A phenylalanine on a valine-rich loop was the only aromatic residue at this site on an adenylate cyclase from Halobellus. The site also included a helical stretch carrying lysine, proline, leucines and arginines. The binder was a 64-residue miniprotein with two helices. All structures and binding outcomes described here came from computation, and none was measured.

Target sequence: MTDEIAPPSIDVPDGWRLVSEEVTAPFDVRVVRIEAHTQIYEDVGLRERLKAATGVERGTTWRFVFASRLRISPATPPSKPLTRLIRDRATSKFVEVLEERGFSDVERADTHRIDVDHTEVAATRFRSQVRVDGRDRPVEAYFAAWPAGEEYLLGGGAYPLTVPEPETFAPESAREELFGMLRSIE

Starting binder: SSEAIRKLREAQEIVREIYRDLMEQYREYGDDPEDAEEYRALLNRIRQILRQIRELLREAERRQ

Folding the sequences together gives this model.
């Protein structure tokens, strides 16, 4: 009955909305299968506030977060080497996805440690540029991957460092909100 | 089919790349006894996967 990988859970603030949910099998050769269940949320509240202030008529994504649960079949117990492998390859995939979405000059900066369910998790910081509202804007992103039972959890997101109405958005608050969301993933 | 063989060969190359990367990491981190044991276990699993992919390729090629 429940061969399908369960979704991750994540607590998002008011004004965020689930915009994508997908179950994929990025690696499947019958003798080994890797499955992922991914949810993507966008900050619709910020979009509406900036739309009202600037007159932008199309839906612009200013902030997003995702959570993913990843399962290897047959079960492969988590280990330090496997966790490094998963993190490295998923980080590379995250960068590819950012680039496909118009992020440019994606640079890995440093690592911030956060506590997730009594486990210390390394969240990698990225700095980049993204074209939004016809302009290139500096952005900051984070990505983390960690073992959870016999599975892995992934989380990440991005937020702008500038917006058309600077007094309506503080990047330091956005970082702490992102970390709060990442800490809630299970 | 030729599509199935192509996908299996592609997966084989990915797994071979993973194997080489893990061997390189093992040379760097293998001095710690706990790390060494975990690396050996994972490398054994990867070798098993490679053997299984080779068998699937042989079967697919016989059907062609």
């Amino acid at each position: 009955m429940t061969d399908e990988i369960a979704p991750p859970s994540i607590d998002v603030p008011d004004g965020w909305r689930l915009v994508s949910e997908e179950v994929t099998a990025p690696f499947d050769v019958r003798v080994v299968r890797i499955e992922a269940h991914t949810q993507i949320y966008e900050d619709v509240g910020l979009r509406e506030r900036l739309k009202a202030a600037t007159g932008v008529e199309r839906g612009t994504t200013w902030r997003f977060v995702f959570a993913s649960r990843l399962r290897i079949s047959p079960a492969t117990p988590p280990s330090k080497p496997l966790t490094r492998l998963i993190r490295d390859r998923a980080t590379s995939k995250f960068v590819e996805v950012l680039e496909e979405r118009g992020f440019s000059d994606v640079e890995r900066a440093d690592t911030h440690r956060i506590d997730v369910d009594h486990t210390e998790v390394a969240a990698t910081r990225f700095r980049s540029q993204v074209r939004v509202d016809g302009r290139d804007r500096p952005v900051e992103a984070y990505f983390a991957a960690w073992p959870a039972g016999e599975e892995y959890l992934l989380g990440g997101g991005a937020y702008p460092l500038t917006v058309p109405e600077p007094e309506t958005f503080a990047p330091e608050s956005a970082r702490e909100e992102l970390f709060g969301m990442l800490r809630s993933i299970e | 089919s030729s599509e199935a063989i192509r996908k299996l060969r592609e997966a084989q190359e990915i797994v071979r790349e993973i194997y080489r990367d893990l061997m390189e990491q093992y040379r760097e981190y293998g001095d710690d006894p706990e790390d060494a044991e975990e690396y050996r276990a994972l490398l054994n699993r990867i070798r098993q996967i490679l053997r299984q992919i080779r068998e699937l390729l042989r079967e697919a090629e016989r059907r062609q």

## Round 1

The starting design received I18T+E38M+L42F+R45E. Binder I18 had contacted target L85 and R89, and L42 target P81 and L82, while R45 only grazed the target. E38 had rested against target S79 and P81 and hydrogen-bonded to the K80 backbone.

Predicted binding was greatly reduced. No reliable pose emerged, leaving the cause open, although methionine could not have made E38's hydrogen bond.

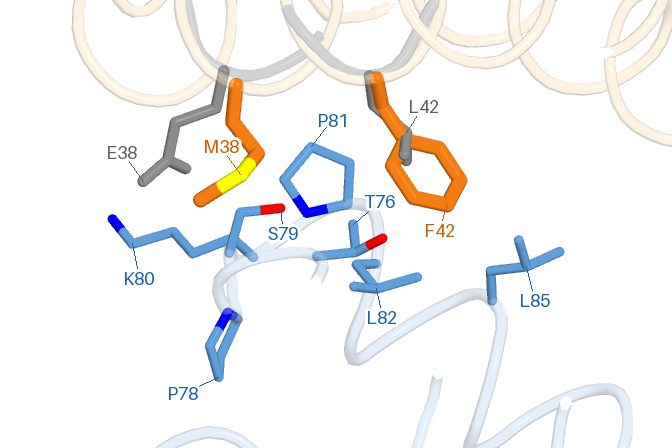
E38M+L42F overlaid on the earlier pose near target S79, K80, P81 and L82, with old side chains gray, new ones orange and target residues blue. Throughout, dashed lines are the polar contacts of just the one model drawn; only those that persist from model to model count as bonds in the text.

## Round 2

Next came I14E+E34R+R45M+L56I. Binder I14 had leaned on target F27, E34 had no steady partner, and R45 and L56 made only glancing contacts.

The set was predicted to be damaging. Binder E14 still met F27 and formed a salt bridge with target R89, but binder E17 lost its own. M45 reached target T76 and I56 target R30. Binder R34 sat near target K80, where like charges may have repelled.

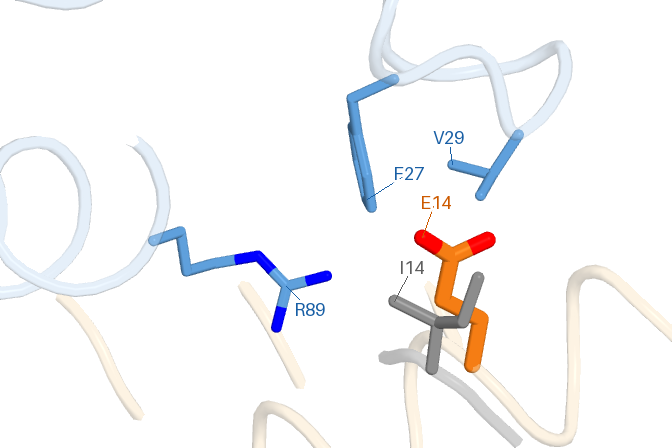
I14E with target F27, V29 and R89.

## Round 3

E17D+E38I+L42R altered the binder's salt bridge to target R89, its hydrogen bond to the K80 backbone and its contact with P81 and L82, respectively.

Predicted binding fell sharply, and the variant could not be placed with confidence. Plausibly, isoleucine left the backbone without a partner, or arginine suited the nonpolar patch poorly.

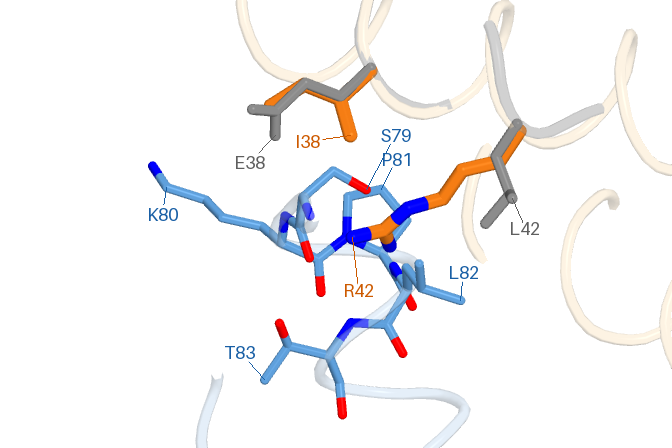
E38I+L42R superimposed on the earlier pose near target S79, K80, P81 and L82.

## Round 4

In A11V+I53V, the original alanine had sat against target F27 and V29, and the isoleucine had brushed target V29 and V31.

The pair reduced predicted binding. Binder V11 touched only V29, and V53 had no steady contact. Position 11 may have had little room for branching, while valine seemed too short at 53.

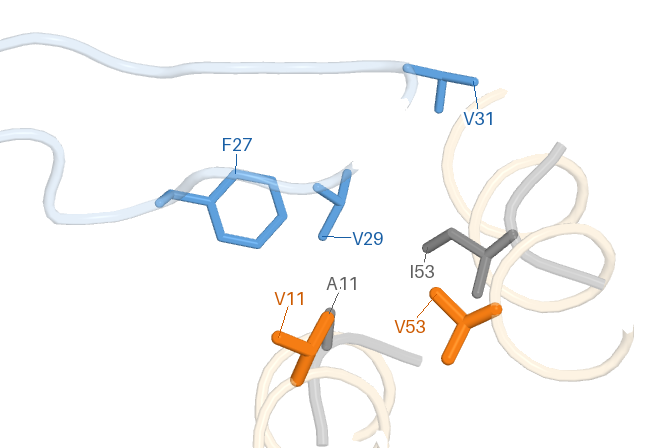
A11V+I53V with target F27, V29 and V31.

## Round 5

A11G+I53L revisited the same binder residues: the alanine against target F27 and V29, and the isoleucine skimming V29 and V31.

This pair was predicted to be advantageous and became the current lead. Binder G11 made little contact, but L53 settled against target V29 and V31, and binder L8 gained V29. A smaller residue at 11 and a differently branched one at 53 may have let the loop nestle between the helices.

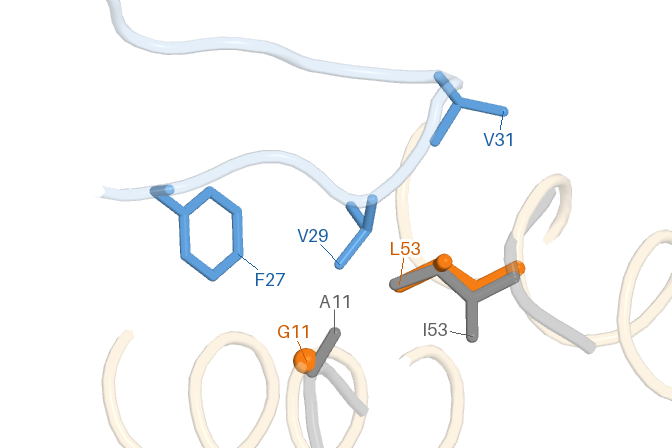
A11G+I53L with target F27, V29 and V31.

## Round 6

The current lead received I14W+Y39W+L42E+L56M. Binder I14 had contacted target F27, L42 target P81 and L82, and L56 target R30 and V31. Y39 had lain against target P81 and hydrogen-bonded to R84.

Predicted binding was reduced. Binder W14 kept F27, but W39 lost the hydrogen bond and M56 lost V31. E42 gained a hydrogen bond to target S79 while giving up L82, perhaps a poor trade on a nonpolar patch.

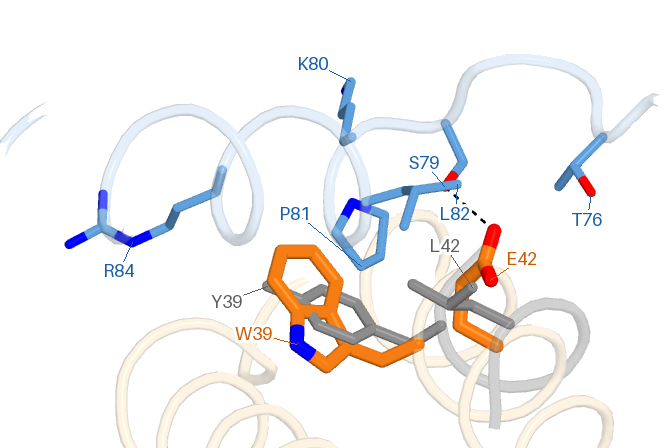
L42E+Y39W with target S79, P81, L82 and R84.

## Round 7

V15T+E38L replaced the binder valine against target F27 and the glutamate that met target S79, P81 and the K80 backbone.

The result was predicted to be severely damaging. Binder T15 hardly reached F27, L38 retained only P81, and binder D35 lost its salt bridge to K80. Leucine cannot accept a hydrogen bond through its side chain, a likely cost, though the more polar T15 may have contributed.

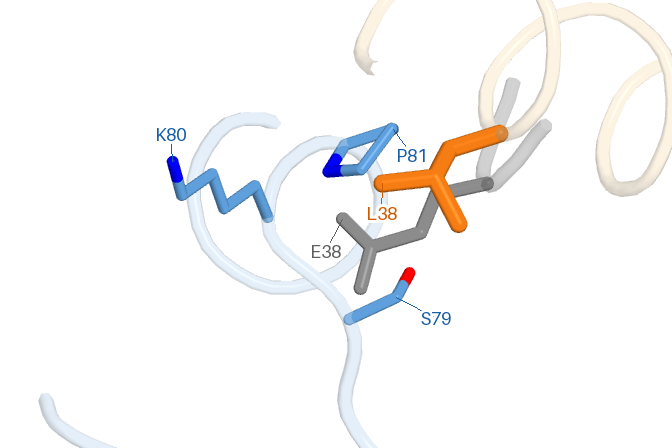
E38L with target S79, K80 and P81.

## Round 8

Before I14F+Q25E+Y29D+Y39M, binder I14 had touched target F27. The other three had all met target R84: Q25 faintly, Y29 by packing, and Y39 by a hydrogen bond, alongside its P81 contact.

Predicted binding was essentially unchanged, so the current lead stayed. Binder F14 kept F27 and M39 kept P81, while D29 had no steady partner. New salt bridges from binder E25 and D35 to R84 may have offset the lost tyrosine contacts, although D35 left K80.

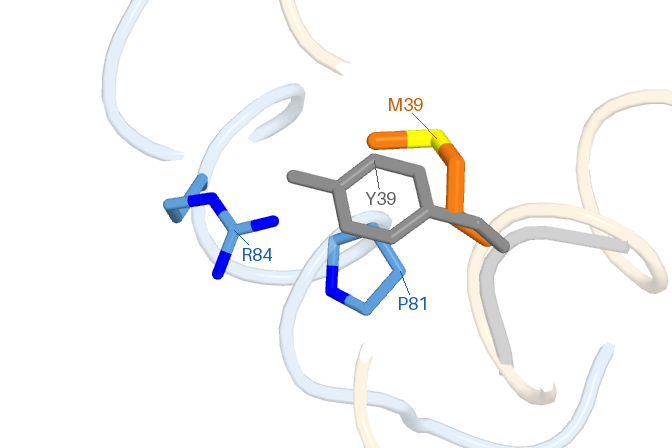
Y39M with target P81 and R84.

## Round 9

Y29F+R45M changed the binder's loop tyrosine, which lay against target R84, and the arginine that skimmed target V31, P74 and T76.

The substitutions were predicted to be damaging. Binder F29 kept R84 and M45 met target T76. Elsewhere, binder L8 lost target V29, and E38 lost its hydrogen bond to the K80 backbone. That indirect loss may have mattered more than either new side chain.

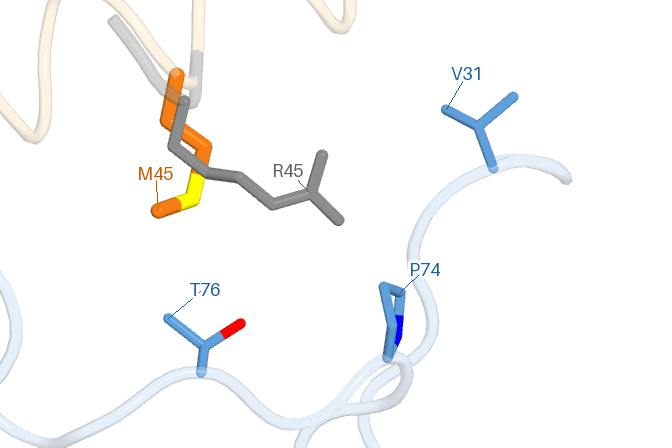
R45M with target V31, P74 and T76.

## Round 10

G11F+D35S+E38L+R45F combined changes at two lightly touching binder residues, G11 and R45, with changes at those holding target K80, D35 by a salt bridge and E38 through the backbone.

A large reduction in binding was predicted, with no dependable pose. Removing both acids near K80 was a plausible cause, as was crowding the target loop with phenylalanine at binder position 11.

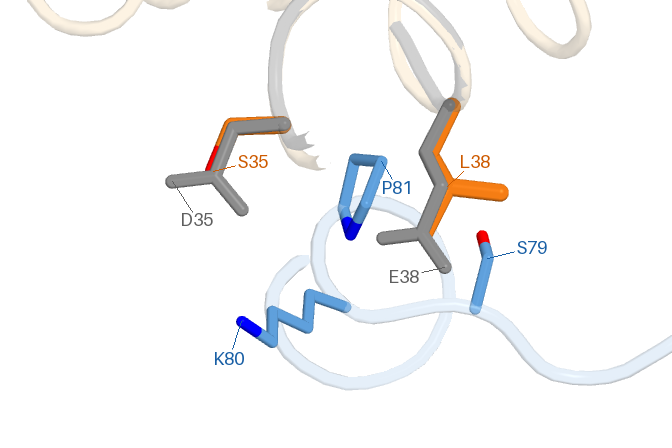
E38L+D35S laid over the earlier pose near target S79, K80 and P81.

## Round 11

Of the binder residues in I14T+D21E+Q25G+I46V, I14 had contacted target F27 and Q25 had grazed target R84. D21 and I46 had no steady contacts.

Predicted binding improved, making this the current lead. Binder T14 kept F27, E21 formed a salt bridge with target R89, and D35 switched from target K80 to R84. G25 and V46 had no steady partners. Glutamate's longer reach may have helped, though its effect was not isolated.

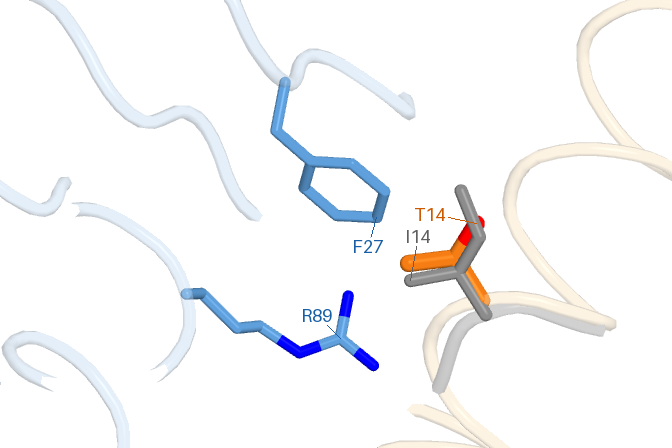
I14T with target F27 and R89.

## Round 12

R45M+L53M replaced the binder arginine at the fringe of target V31, P74 and T76, and the leucine against target V29 and V31.

Both together were predicted to be tolerated, and the current lead was retained. Binder M45 met T76 and M53 kept only V29, while binder I49 picked up V31. The nonpolar contacts seemed to redistribute without net gain.

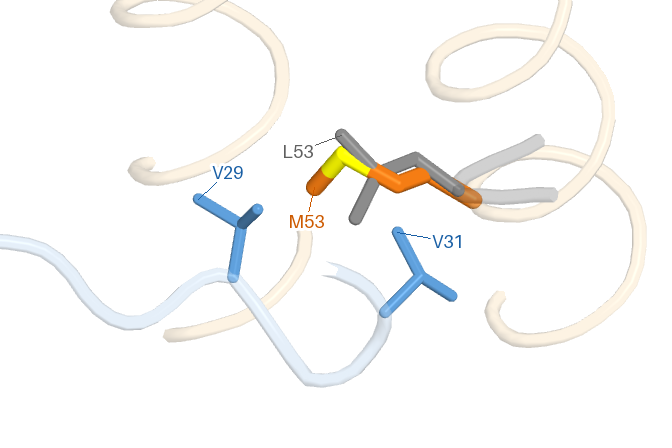
L53M with target V29 and V31.

## Round 13

In Y29L+E37R, the binder tyrosine had rested on target R84, and the glutamate had no steady partner.

Predicted binding stayed about level, and neither substitution was kept. Neither new side chain engaged the target steadily, and binder D35 returned from R84 to K80. The tyrosine's contact thus appeared dispensable.

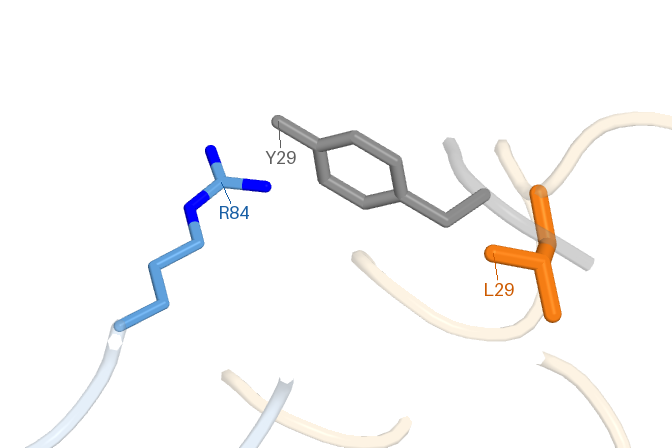
Y29L with target R84.

## Round 14

L42M+R45W+I49W enlarged or lengthened three binder side chains. L42 had covered target P81 and L82, I49 had touched target V32, and R45 had been marginal.

The trio was predicted to be tolerated but did not displace the current lead. Binder M42 added target T76, W45 reached P77, and W49 added V31. Binder V15 lost target F27, however, and I18 lost L85 and R89, so gains on the second helix may have been cancelled on the first.

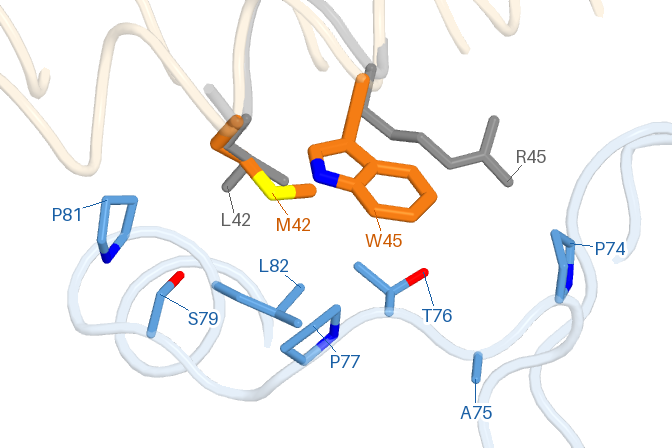
L42M+R45W with target T76, P77, P81 and L82.

## Round 15

I18V+Y29L+D35E changed binder I18, against target L85 and R89, along with Y29 and D35, which met target R84 by packing and by a salt bridge, respectively.

The combination was predicted to be advantageous and was kept. Binder V18 retained L85, and L29 had no steady contact. E35 held the R84 salt bridge while also lying against target K80. Spanning both basic residues was a plausible benefit, though D35E was never tried alone.

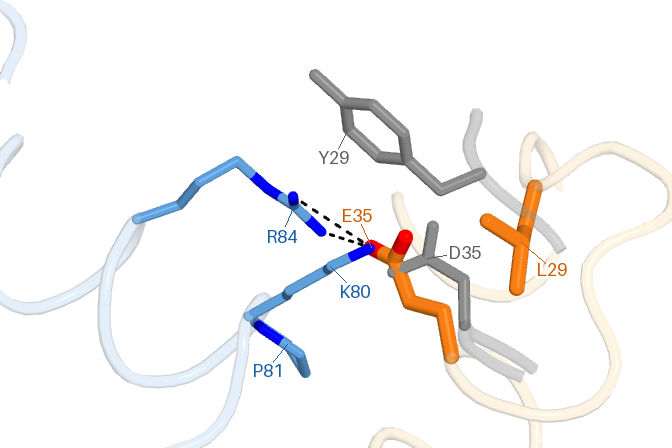
D35E+Y29L with target K80, P81 and R84.

## What the predictions favored

The round 15 design was the best overall, with a confidently modelled interface and predicted binding far above the start. It carried A11G+I14T+I18V+D21E+Q25G+Y29L+D35E+I46V+I53L.

Final binder: SSEAIRKLREGQETVREVYRELMEGYRELGDDPEEAEEYRALLNRVRQILRQLRELLREAERRQ

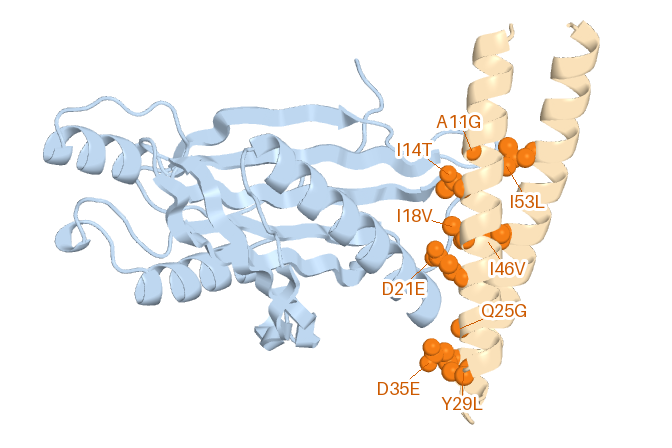
The final complex, with the target pale blue, the binder pale orange and side chains that differ from the start as orange spheres.

Along the target's basic helix, the predictions favored acidic binder residues: E17 and E21 for R89, E35 for R84 and K80, and E38 for the K80 backbone. Every variant with a nonpolar residue at 38 had greatly reduced predicted binding, though always alongside other substitutions. The nonpolar face of that helix suited binder V18 at L85, leucine or methionine at 42 against P81 and L82, and Y39 at P81, where methionine was also tolerated.

At the target's F27–V32 loop, the predictions favored mostly aliphatic binder side chains at 8, 15, 49, 53 and 56, with Q52 beside V31 and glycine at 11. Binder position 14 accepted isoleucine, phenylalanine or threonine against F27. Extra contacts from position 45 brought no evident gain. On the evidence of these combined substitutions, the binder features to avoid were loss of E38, bulk at 11, charge at 42 and a basic residue near target K80.